# Mutating a minibinder against a VASt domain-containing protein

The target is a VASt domain-containing protein, or possibly one domain of it.

Target sequence: MRVTETCAEINLQDLLDHTSARLRMYLDEVLESITDEERSSLELLSKWGCDGSQQQQFKQKFGNSTDSGSNIFQSSFVPIRLICNIGDKKKIIWQNRVPSSARYCRPIRIRFVHETKDITNEEIYYIEYQIKTLKKSEVRRTNGSLLKVKHTLAFTMIDAKVCNAATNTSSTMRCYICGQTSKRLQ

Starting binder sequence: NEPKRLKKKIKKAPGSPKDLIKLIKLVMKAMYRAARSDDEDAIDEYDELLDLLDEVIEQFRRLARRN

The predicted pose of the binder on its target:
């Protein structure tokens, strides 16, 4: 994890490892009920994006025209579904019931900079590099055996902004319906 | 307890943008530590910290709208 005057970030691998471990905790019974072959083909599908457009107005208040923290530019991801892949068969093990909830919008990097095309493109390259170098998450089951979770992340232009800007409104992703599950996280 | 300490700081947070940025950094630091931990309590701590992050970011955005 890195913290500077203009940046706070969490390694994407660490975040996905944490997300996978949390899913295992809630899915023990389901994971016991599937085959060994199915458990060896787990894949977590997530969406990611970045957003900073609402922060331009703070630039005037900070009295600094550069990356002094006058703006917030944020990249984040949302876990969408966990599946098994057996040949051409796909089996849904878990699906995010409230993908619009802020609780599932997991920040990757927060930068205190003005959003520009260059900053947005830099962030895209930065996150895409981390995606390309991802390893499967390794998660211990209660019986001590190891699960490996493959990751696939799809870019979307508005995920973080939709999660923040659509607070208290119904959306197709339901990112902001906190507490709709019987547990704090799925 | 880190989320409780940060929650108190957020409740006391002045309308200063620099103080809100410091709080965002503190919350992200705590989230990073929780994300790396195998402890079950750390997983719940991450969720509490995520809620606090949303609160501080909302305070930051509310300050922007007033100006």
């Amino acid at each position: 994890m890195r913290v500077t005057e203009t940046c706070a970030e969490i390694n994407l691998q660490d975040l996905l490892d944490h997300t996978s471990a949390r899913l295992r905790m809630y899915l023990d019974e389901v994971l016991e009920s599937i085959t060994d072959e199915e458990r060896s083909s787990l894949e977590l599908l997530s969406k990611w994006g970045c957003d900073g457009s609402q922060q331009q107005q703070f630039k005037q208040k900070f009295g600094n025209s550069t990356d002094s923290g006058s703006n917030i530019f944020q990249s984040s991801f949302v876990p969408i579904r966990l599946i098994c892949n057996i040949g051409d068969k796909k089996k849904i093990i878990w699906q995010n019931r409230v993908p619009s909830s802020a609780r599932y919008c997991r920040p990757i990097r927060i930068r205190f900079v003005h959003e520009t095309k260059d900053i947005t493109n830099e962030e895209i390259y930065y996150i895409e590099y981390q995606i390309k170098t991802l390893k499967k998450s390794e998660v211990r089951r209660t019986n001590g055996s190891l699960l490996k979770v493959k990751h696939t992340l799809a870019f979307t232009m508005i995920d973080a902004k939709v999660c923040n800007a659509a607070t208290n409104t119904s959306s197709t992703m339901r990112c902001y319906i906190c507490g709709q599950t019987s547990k704090r996280l799925q | 307890n880190e989320p409780k300490r940060l929650k108190k700081k957020i409740k006391k947070a002045p309308g200063s943008p620099k103080d809100l940025i410091k709080l965002i950094k503190l919350v992200m630091k705590a989230m990073y530590r929780a994300a790396r931990s195998d402890d079950e309590d750390a997983i719940d701590e991450y969720d509490e910290l995520l809620d606090l992050l949303d609160e501080v970011i909302e305070q930051f955005r509310r300050l922007a709208r007033r100006n």

All structures and mutation effects here are computed predictions, not measurements.

## 1. Asp38 to His

The computed verdict on mutating the binder's Asp38 to His is strongly beneficial. Asp38, in the loop between the second and third helices, has no stable contact with the target. His38 rests against the target's Asp17 and Ala21, and the binder repositions. The gain plausibly comes from adding a small contact surface while removing a negative charge near an acidic residue. This candidate becomes the incumbent.

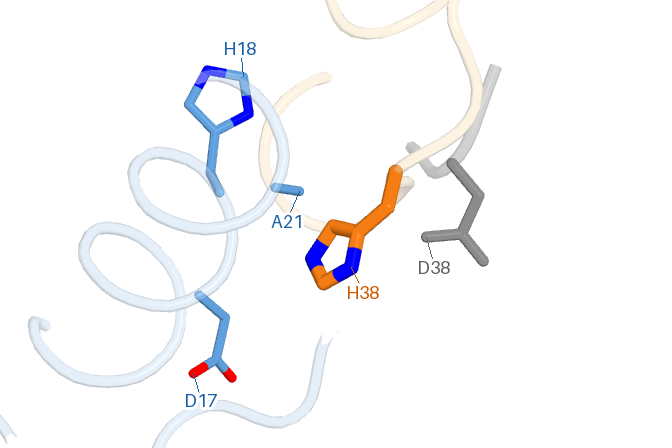
Asp38 to His beside the target's Asp17, His18 and Ala21, with the old side chain gray, the new one orange and target residues blue. The close-ups each come from a single predicted structure, whose polar contacts are dashed; the description keeps to bonds found in a majority of the models.

## 2. Ile21 to Phe

Following Ile21 to Phe, the complex shows improved predicted binding. On the binder's second helix, Ile21 reaches only the target's Phe112. The phenyl ring keeps that partner and adds Glu5, Thr6, Cys7, Ile72, Ile110 and Arg111, apparently filling a partly hydrophobic pocket. As the binder settles differently, its Pro17 replaces its Ile24 against the target's Phe112, and its Lys25 hydrogen bonds to the backbone of the target's Thr4. Phe21 is carried forward alongside His38.

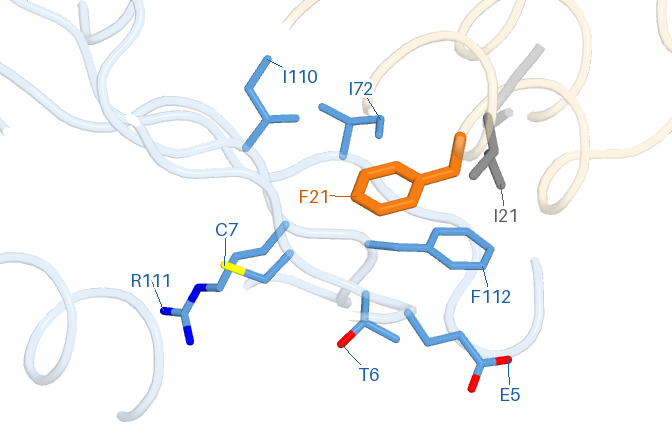
Ile21 to Phe among the target's Glu5, Thr6, Cys7, Ile72, Ile110, Arg111 and Phe112.

## 3. Phe21 to Arg and Leu50 to His

Swapping in Arg for Phe21 and His for Leu50 is predicted to leave a much weaker binder. Arg21 retains only the target's Phe112, and the binder moves. His50, on the third helix, stays against the target's Pro107 and trades contact with Arg103 for a hydrogen bond to the Cys105 backbone. Both mutations put polar groups where hydrophobic ones sat, which may be costly, but their shares cannot be separated. Neither is kept.

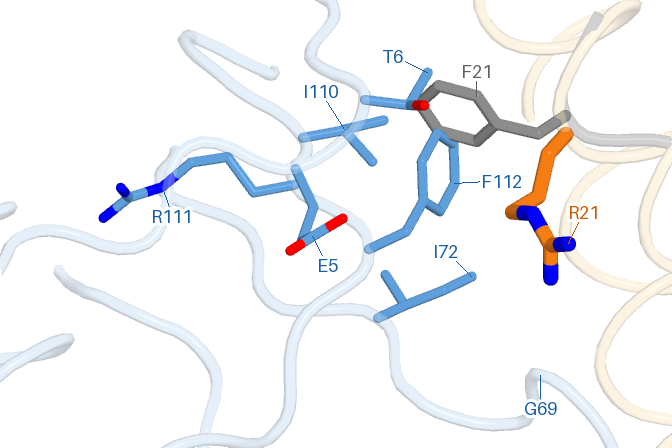
Phe21 to Arg near the target's Thr6, Ile72, Ile110, Arg111 and Phe112.

## 4. Phe21 to Ala and Tyr46 to Ser

Given Phe21 to Ala and Tyr46 to Ser, the candidate is expected to fall far short of the incumbent. Ala21 touches only the target's Phe112. On the third helix, Tyr46 lies against the target's His18 and Arg106, whereas Ser46 just hydrogen bonds to His18. The binder's placement changes too. One new hydrogen bond seems poor compensation for two lost rings, and the pair is dropped.

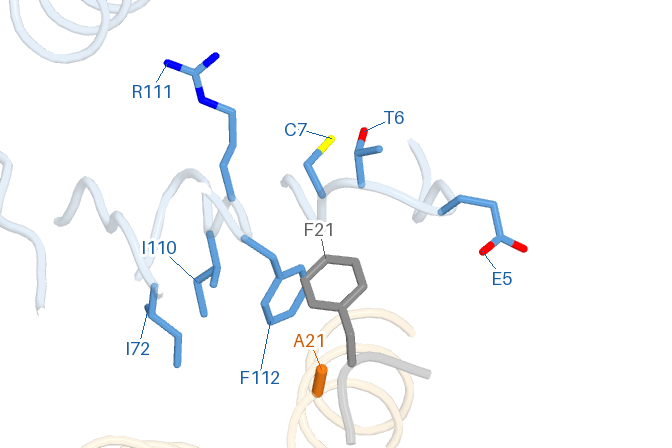
Phe21 to Ala with the target's Thr6, Cys7, Ile72, Ile110 and Phe112 around it.

## 5. Phe21 to Thr

Predicted binding after Phe21 to Thr is weaker. Like Ile, Arg and Ala, threonine reaches only Phe112 in the target's pocket. The binder readjusts, bringing its Ile24 and Lys25 against that residue and drawing its Pro17 away. Because this mutation comes alone, it supports the idea that the broad aromatic side chain matters here. Phe21 stays.

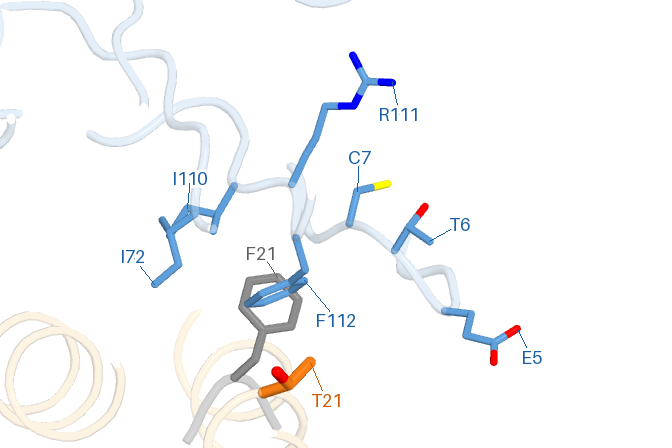
Phe21 to Thr facing the target's Thr6, Cys7, Ile72, Ile110 and Phe112.

## 6. His38 to Arg and Phe60 to Leu

The prediction for His38 to Arg with Phe60 to Leu comes out strongly detrimental. Arg38 loses histidine's contact with the target's Ala21 and finds no lasting partner. Late in the third helix, Phe60 covers the target's Ser70, Asn71, Ile72 and Phe112, while Leu60 keeps only Ile72 and picks up Phe58. Either loss could be responsible, and the incumbent stands.

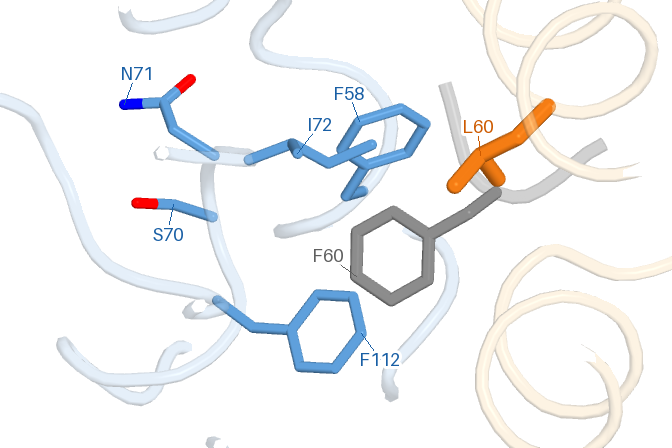
Phe60 to Leu beside the target's Phe58, Ser70, Asn71, Ile72 and Phe112.

## 7. Met28 to Val and His38 to Phe

Following Met28 to Val and His38 to Phe, modelled binding is badly impaired. From the second helix, Met28 spans the target's Ala8, Ile10 and Ile110. The shorter valine misses Ile110, and the binder sits differently. Phe38 makes no persistent contact, suggesting that a ring alone does not reproduce what histidine offers. The blame cannot be divided, and both mutations are discarded.

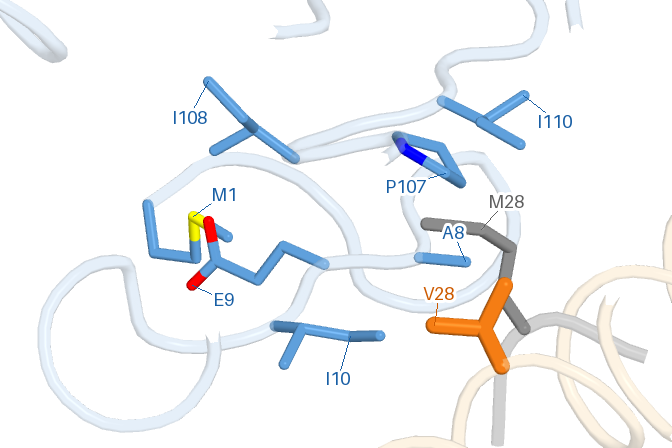
Met28 to Val near the target's Ala8, Ile10, Pro107 and Ile110.

## 8. Leu53 to Ala and Phe60 to Tyr

Swapping in Ala for Leu53 and Tyr for Phe60 should, by prediction, weaken binding greatly. Leu53, on the third helix, meets the target's Pro107 and Ile110, and alanine holds neither. Tyr60 keeps most of phenylalanine's partners and hydrogen bonds to the backbone of the target's Asn71. The binder's Glu40 and Asp44 also gain salt bridges to the target's Arg24 and Arg22. These polar gains may not offset the lost hydrophobic contact, though Tyr60 could carry its own cost. Neither mutation is retained.

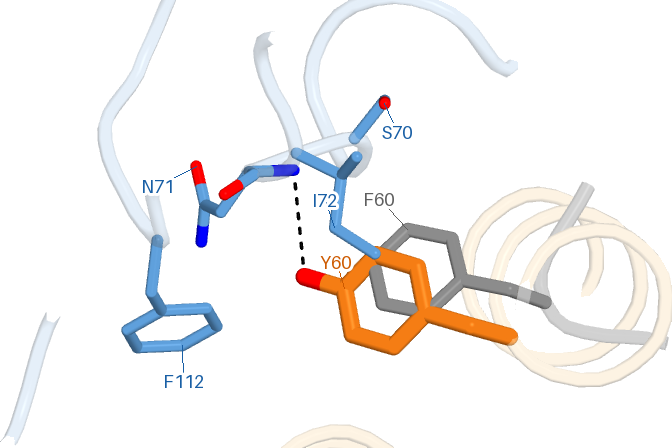
Phe60 to Tyr alongside the target's Ser70, Asn71, Ile72 and Phe112.

## 9. Tyr32 to Gln

Given Tyr32 to Gln, the candidate is expected to bind about as well as the incumbent. Tyr32, on the second helix, touches the target's Met1 and Ile10. Glutamine keeps Ile10 and exchanges Met1 for a hydrogen bond to the Asn11 backbone. The trade looks roughly even, so a ring seems optional here. With no clear gain, Tyr32 remains.

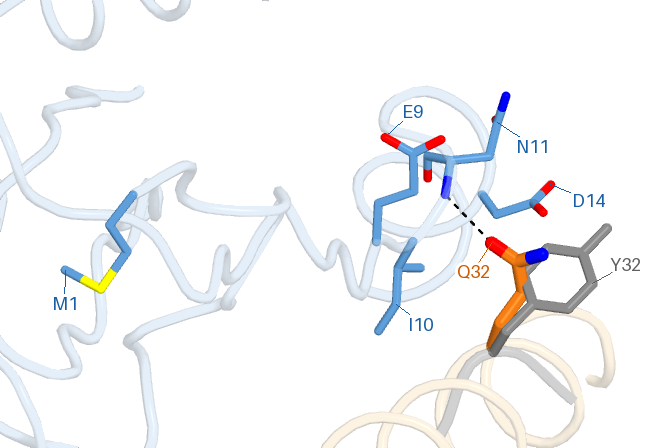
Tyr32 to Gln near the target's Met1, Ile10, Asn11 and Asp14.

## 10. Leu53 to Lys

Binding after Leu53 to Lys is computed to be weaker. Lysine still touches the target's Ile110 and hydrogen bonds to Gln74, but gives up Pro107. A charged, flexible side chain probably covers this nonpolar patch less well than leucine does, so Leu53 is kept.

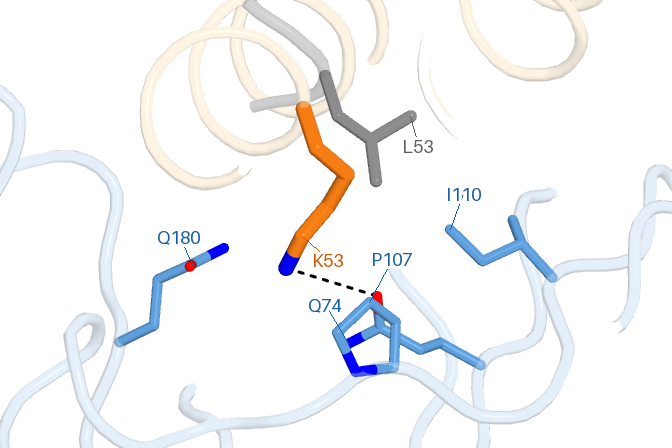
Leu53 to Lys beside the target's Gln74, Pro107 and Ile110.

## 11. Ala34 to Gly

For Ala34 to Gly, the modelled verdict is strongly detrimental. Both residues only graze the target's His18, so the contacts do not explain the drop. Position 34 lies in the binder's second helix, and glycine's flexibility tends to destabilize helices, which is one possible cause. The incumbent is unchanged.

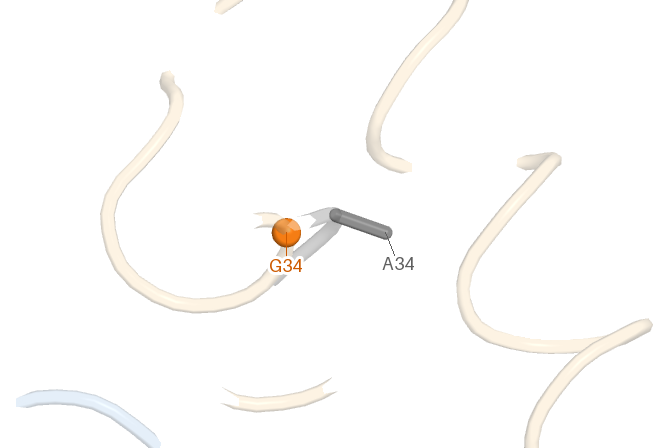
Ala34 to Gly, with no target residue close enough to be drawn.

## 12. Pro17 to Leu and Met28 to Leu

Following Pro17 to Leu and Met28 to Leu, predicted binding is severely impaired. In the incumbent, Pro17 touches the target's Phe112 from the loop before the second helix, and Met28 bridges the target's Ala8, Ile10 and Ile110. This candidate cannot be placed reliably on the target, so there are no new contacts to interpret. Branched leucine might fit poorly where methionine does, but this pair alone cannot show that. It is set aside.

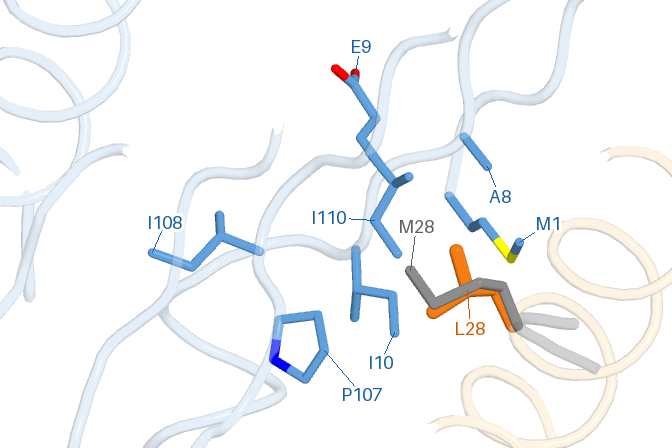
Met28 to Leu with the target's Ala8, Ile10, Pro107 and Ile110.

## 13. Pro17 to Leu and Ile43 to Phe

Swapping in Leu for Pro17 and Phe for Ile43 gives a stronger predicted binder. Leu17 touches the target's Phe112, as proline does. On the third helix, Ile43 meets the target's Arg22 and Met25. Phe43 keeps both, extends to His18 and Ala21, and adds a backbone hydrogen bond with Arg22. Wider coverage of this target helix is a plausible explanation, although neither mutation is tested alone. Leu17 is tolerated here, which points suspicion at Leu28 in the previous candidate. Both mutations join the incumbent.

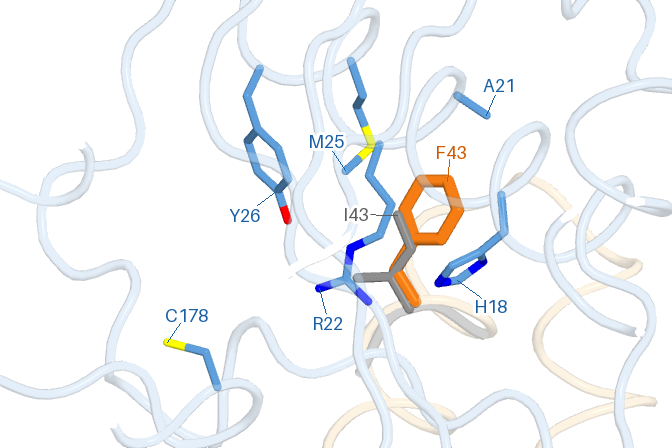
Ile43 to Phe against the target's His18, Ala21, Arg22 and Met25.

## 14. Met28 to Arg and Ala35 to Thr

Given Met28 to Arg and Ala35 to Thr, the candidate is expected to trail the incumbent by a wide margin. No trustworthy arrangement of the complex emerges. Arginine would bring a charge to the target's nonpolar Ala8, Ile10 and Ile110. Threonine could crowd the target's His18, which Ala35 touches from the second helix. Both explanations are conjecture, and neither mutation is kept.

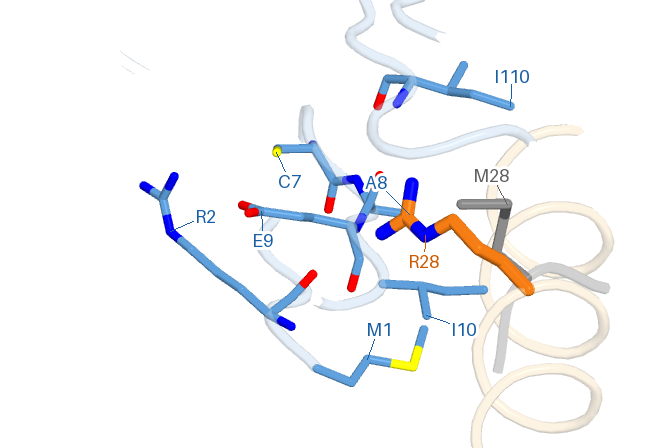
Met28 to Arg, laid onto the earlier design's pose, near the target's Ala8, Ile10 and Ile110.

## 15. Met28 to Ser

Predicted binding after Met28 to Ser is much weaker. Serine only brushes the target's Cys7, Ala8 and Ile110. The binder moves, and its Phe21 loses the target's Thr6, Ile110 and Arg111. This single mutation suggests that methionine both covers its own patch and helps seat Phe21. The Val, Leu and Arg candidates, though confounded, fit a need for a long, unbranched, nonpolar side chain. Met28 stays.

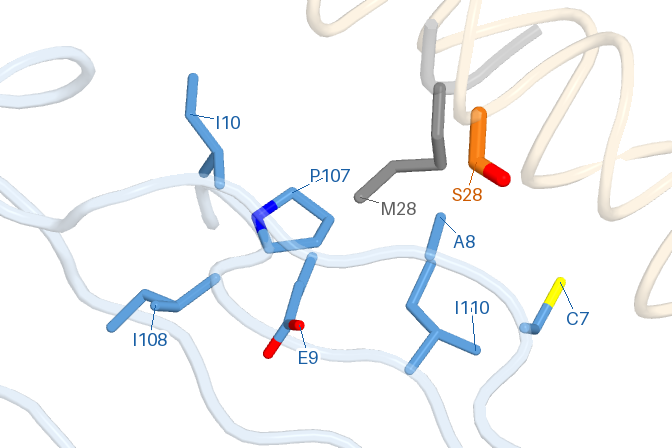
Met28 to Ser among the target's Cys7, Ala8, Ile10 and Ile110.

## 16. Tyr46 to His

Tyr46 to His is computed to be detrimental. Histidine keeps both of tyrosine's target partners, His18 and Arg106, and the binder even gains contacts through its Met28 and Ala35, so the contacts do not account for the result. Perhaps the larger ring fills this space better, which would also fit the Ser46 candidate. Tyr46 is retained.

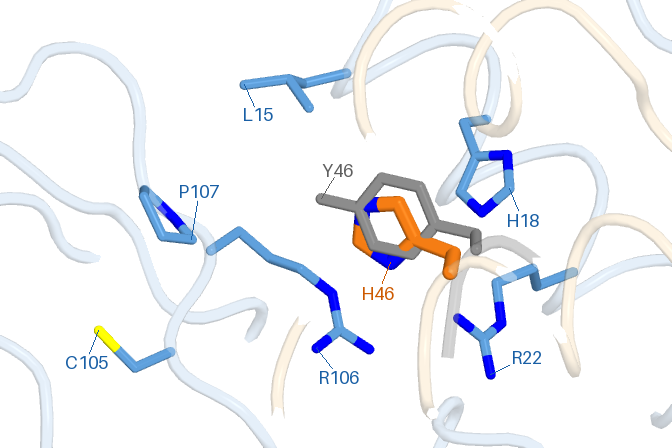
Tyr46 to His near the target's Leu15, His18, Arg22 and Arg106.

## What the predictions favor

The best design overall is candidate 13, carrying Pro17 to Leu, Ile21 to Phe, Asp38 to His and Ile43 to Phe. Its interface is modelled with confidence, and its predicted binding is far better than that of the starting binder.

Final binder sequence: NEPKRLKKKIKKAPGSLKDLFKLIKLVMKAMYRAARSHDEDAFDEYDELLDLLDEVIEQFRRLARRN

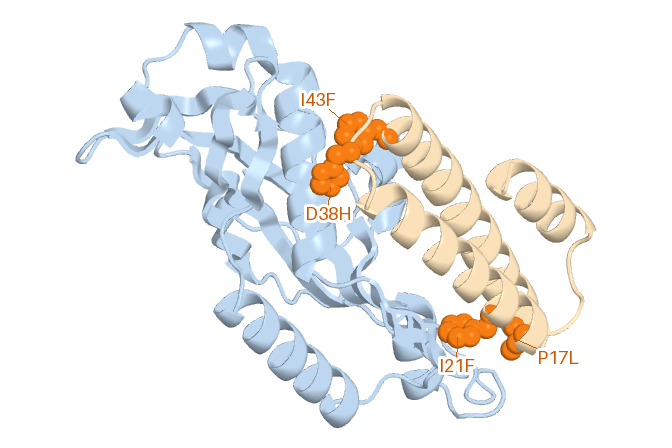
The whole final complex, with the target pale blue, the binder pale orange and side chains that differ from the start as orange spheres.

Along the target's strands, the predictions favor substantial hydrophobic side chains. The binder's Phe21 fills the pocket around the target's Cys7, Ile72, Ile110 and Phe112. The binder's Met28 spans the target's Ala8, Ile10 and Ile110, and its Leu53 covers the target's Pro107 and Ile110. Leu17, Leu50 and Phe60 extend this binder surface, though none is tested in isolation.

Along the target's helix from Asp17 to Met25, the predictions favor rings on the binder: His38, Tyr46 and probably Phe43. The binder's Asp47 adds a salt bridge to the target's Arg22, while position 32 accepts either Tyr or Gln.

They disfavor small or charged replacements at binder positions 21, 28 and 53, a smaller side chain at 46, aspartate at 38 and glycine at 34. No candidate that trades hydrophobic coverage for a new hydrogen bond is predicted to come out ahead.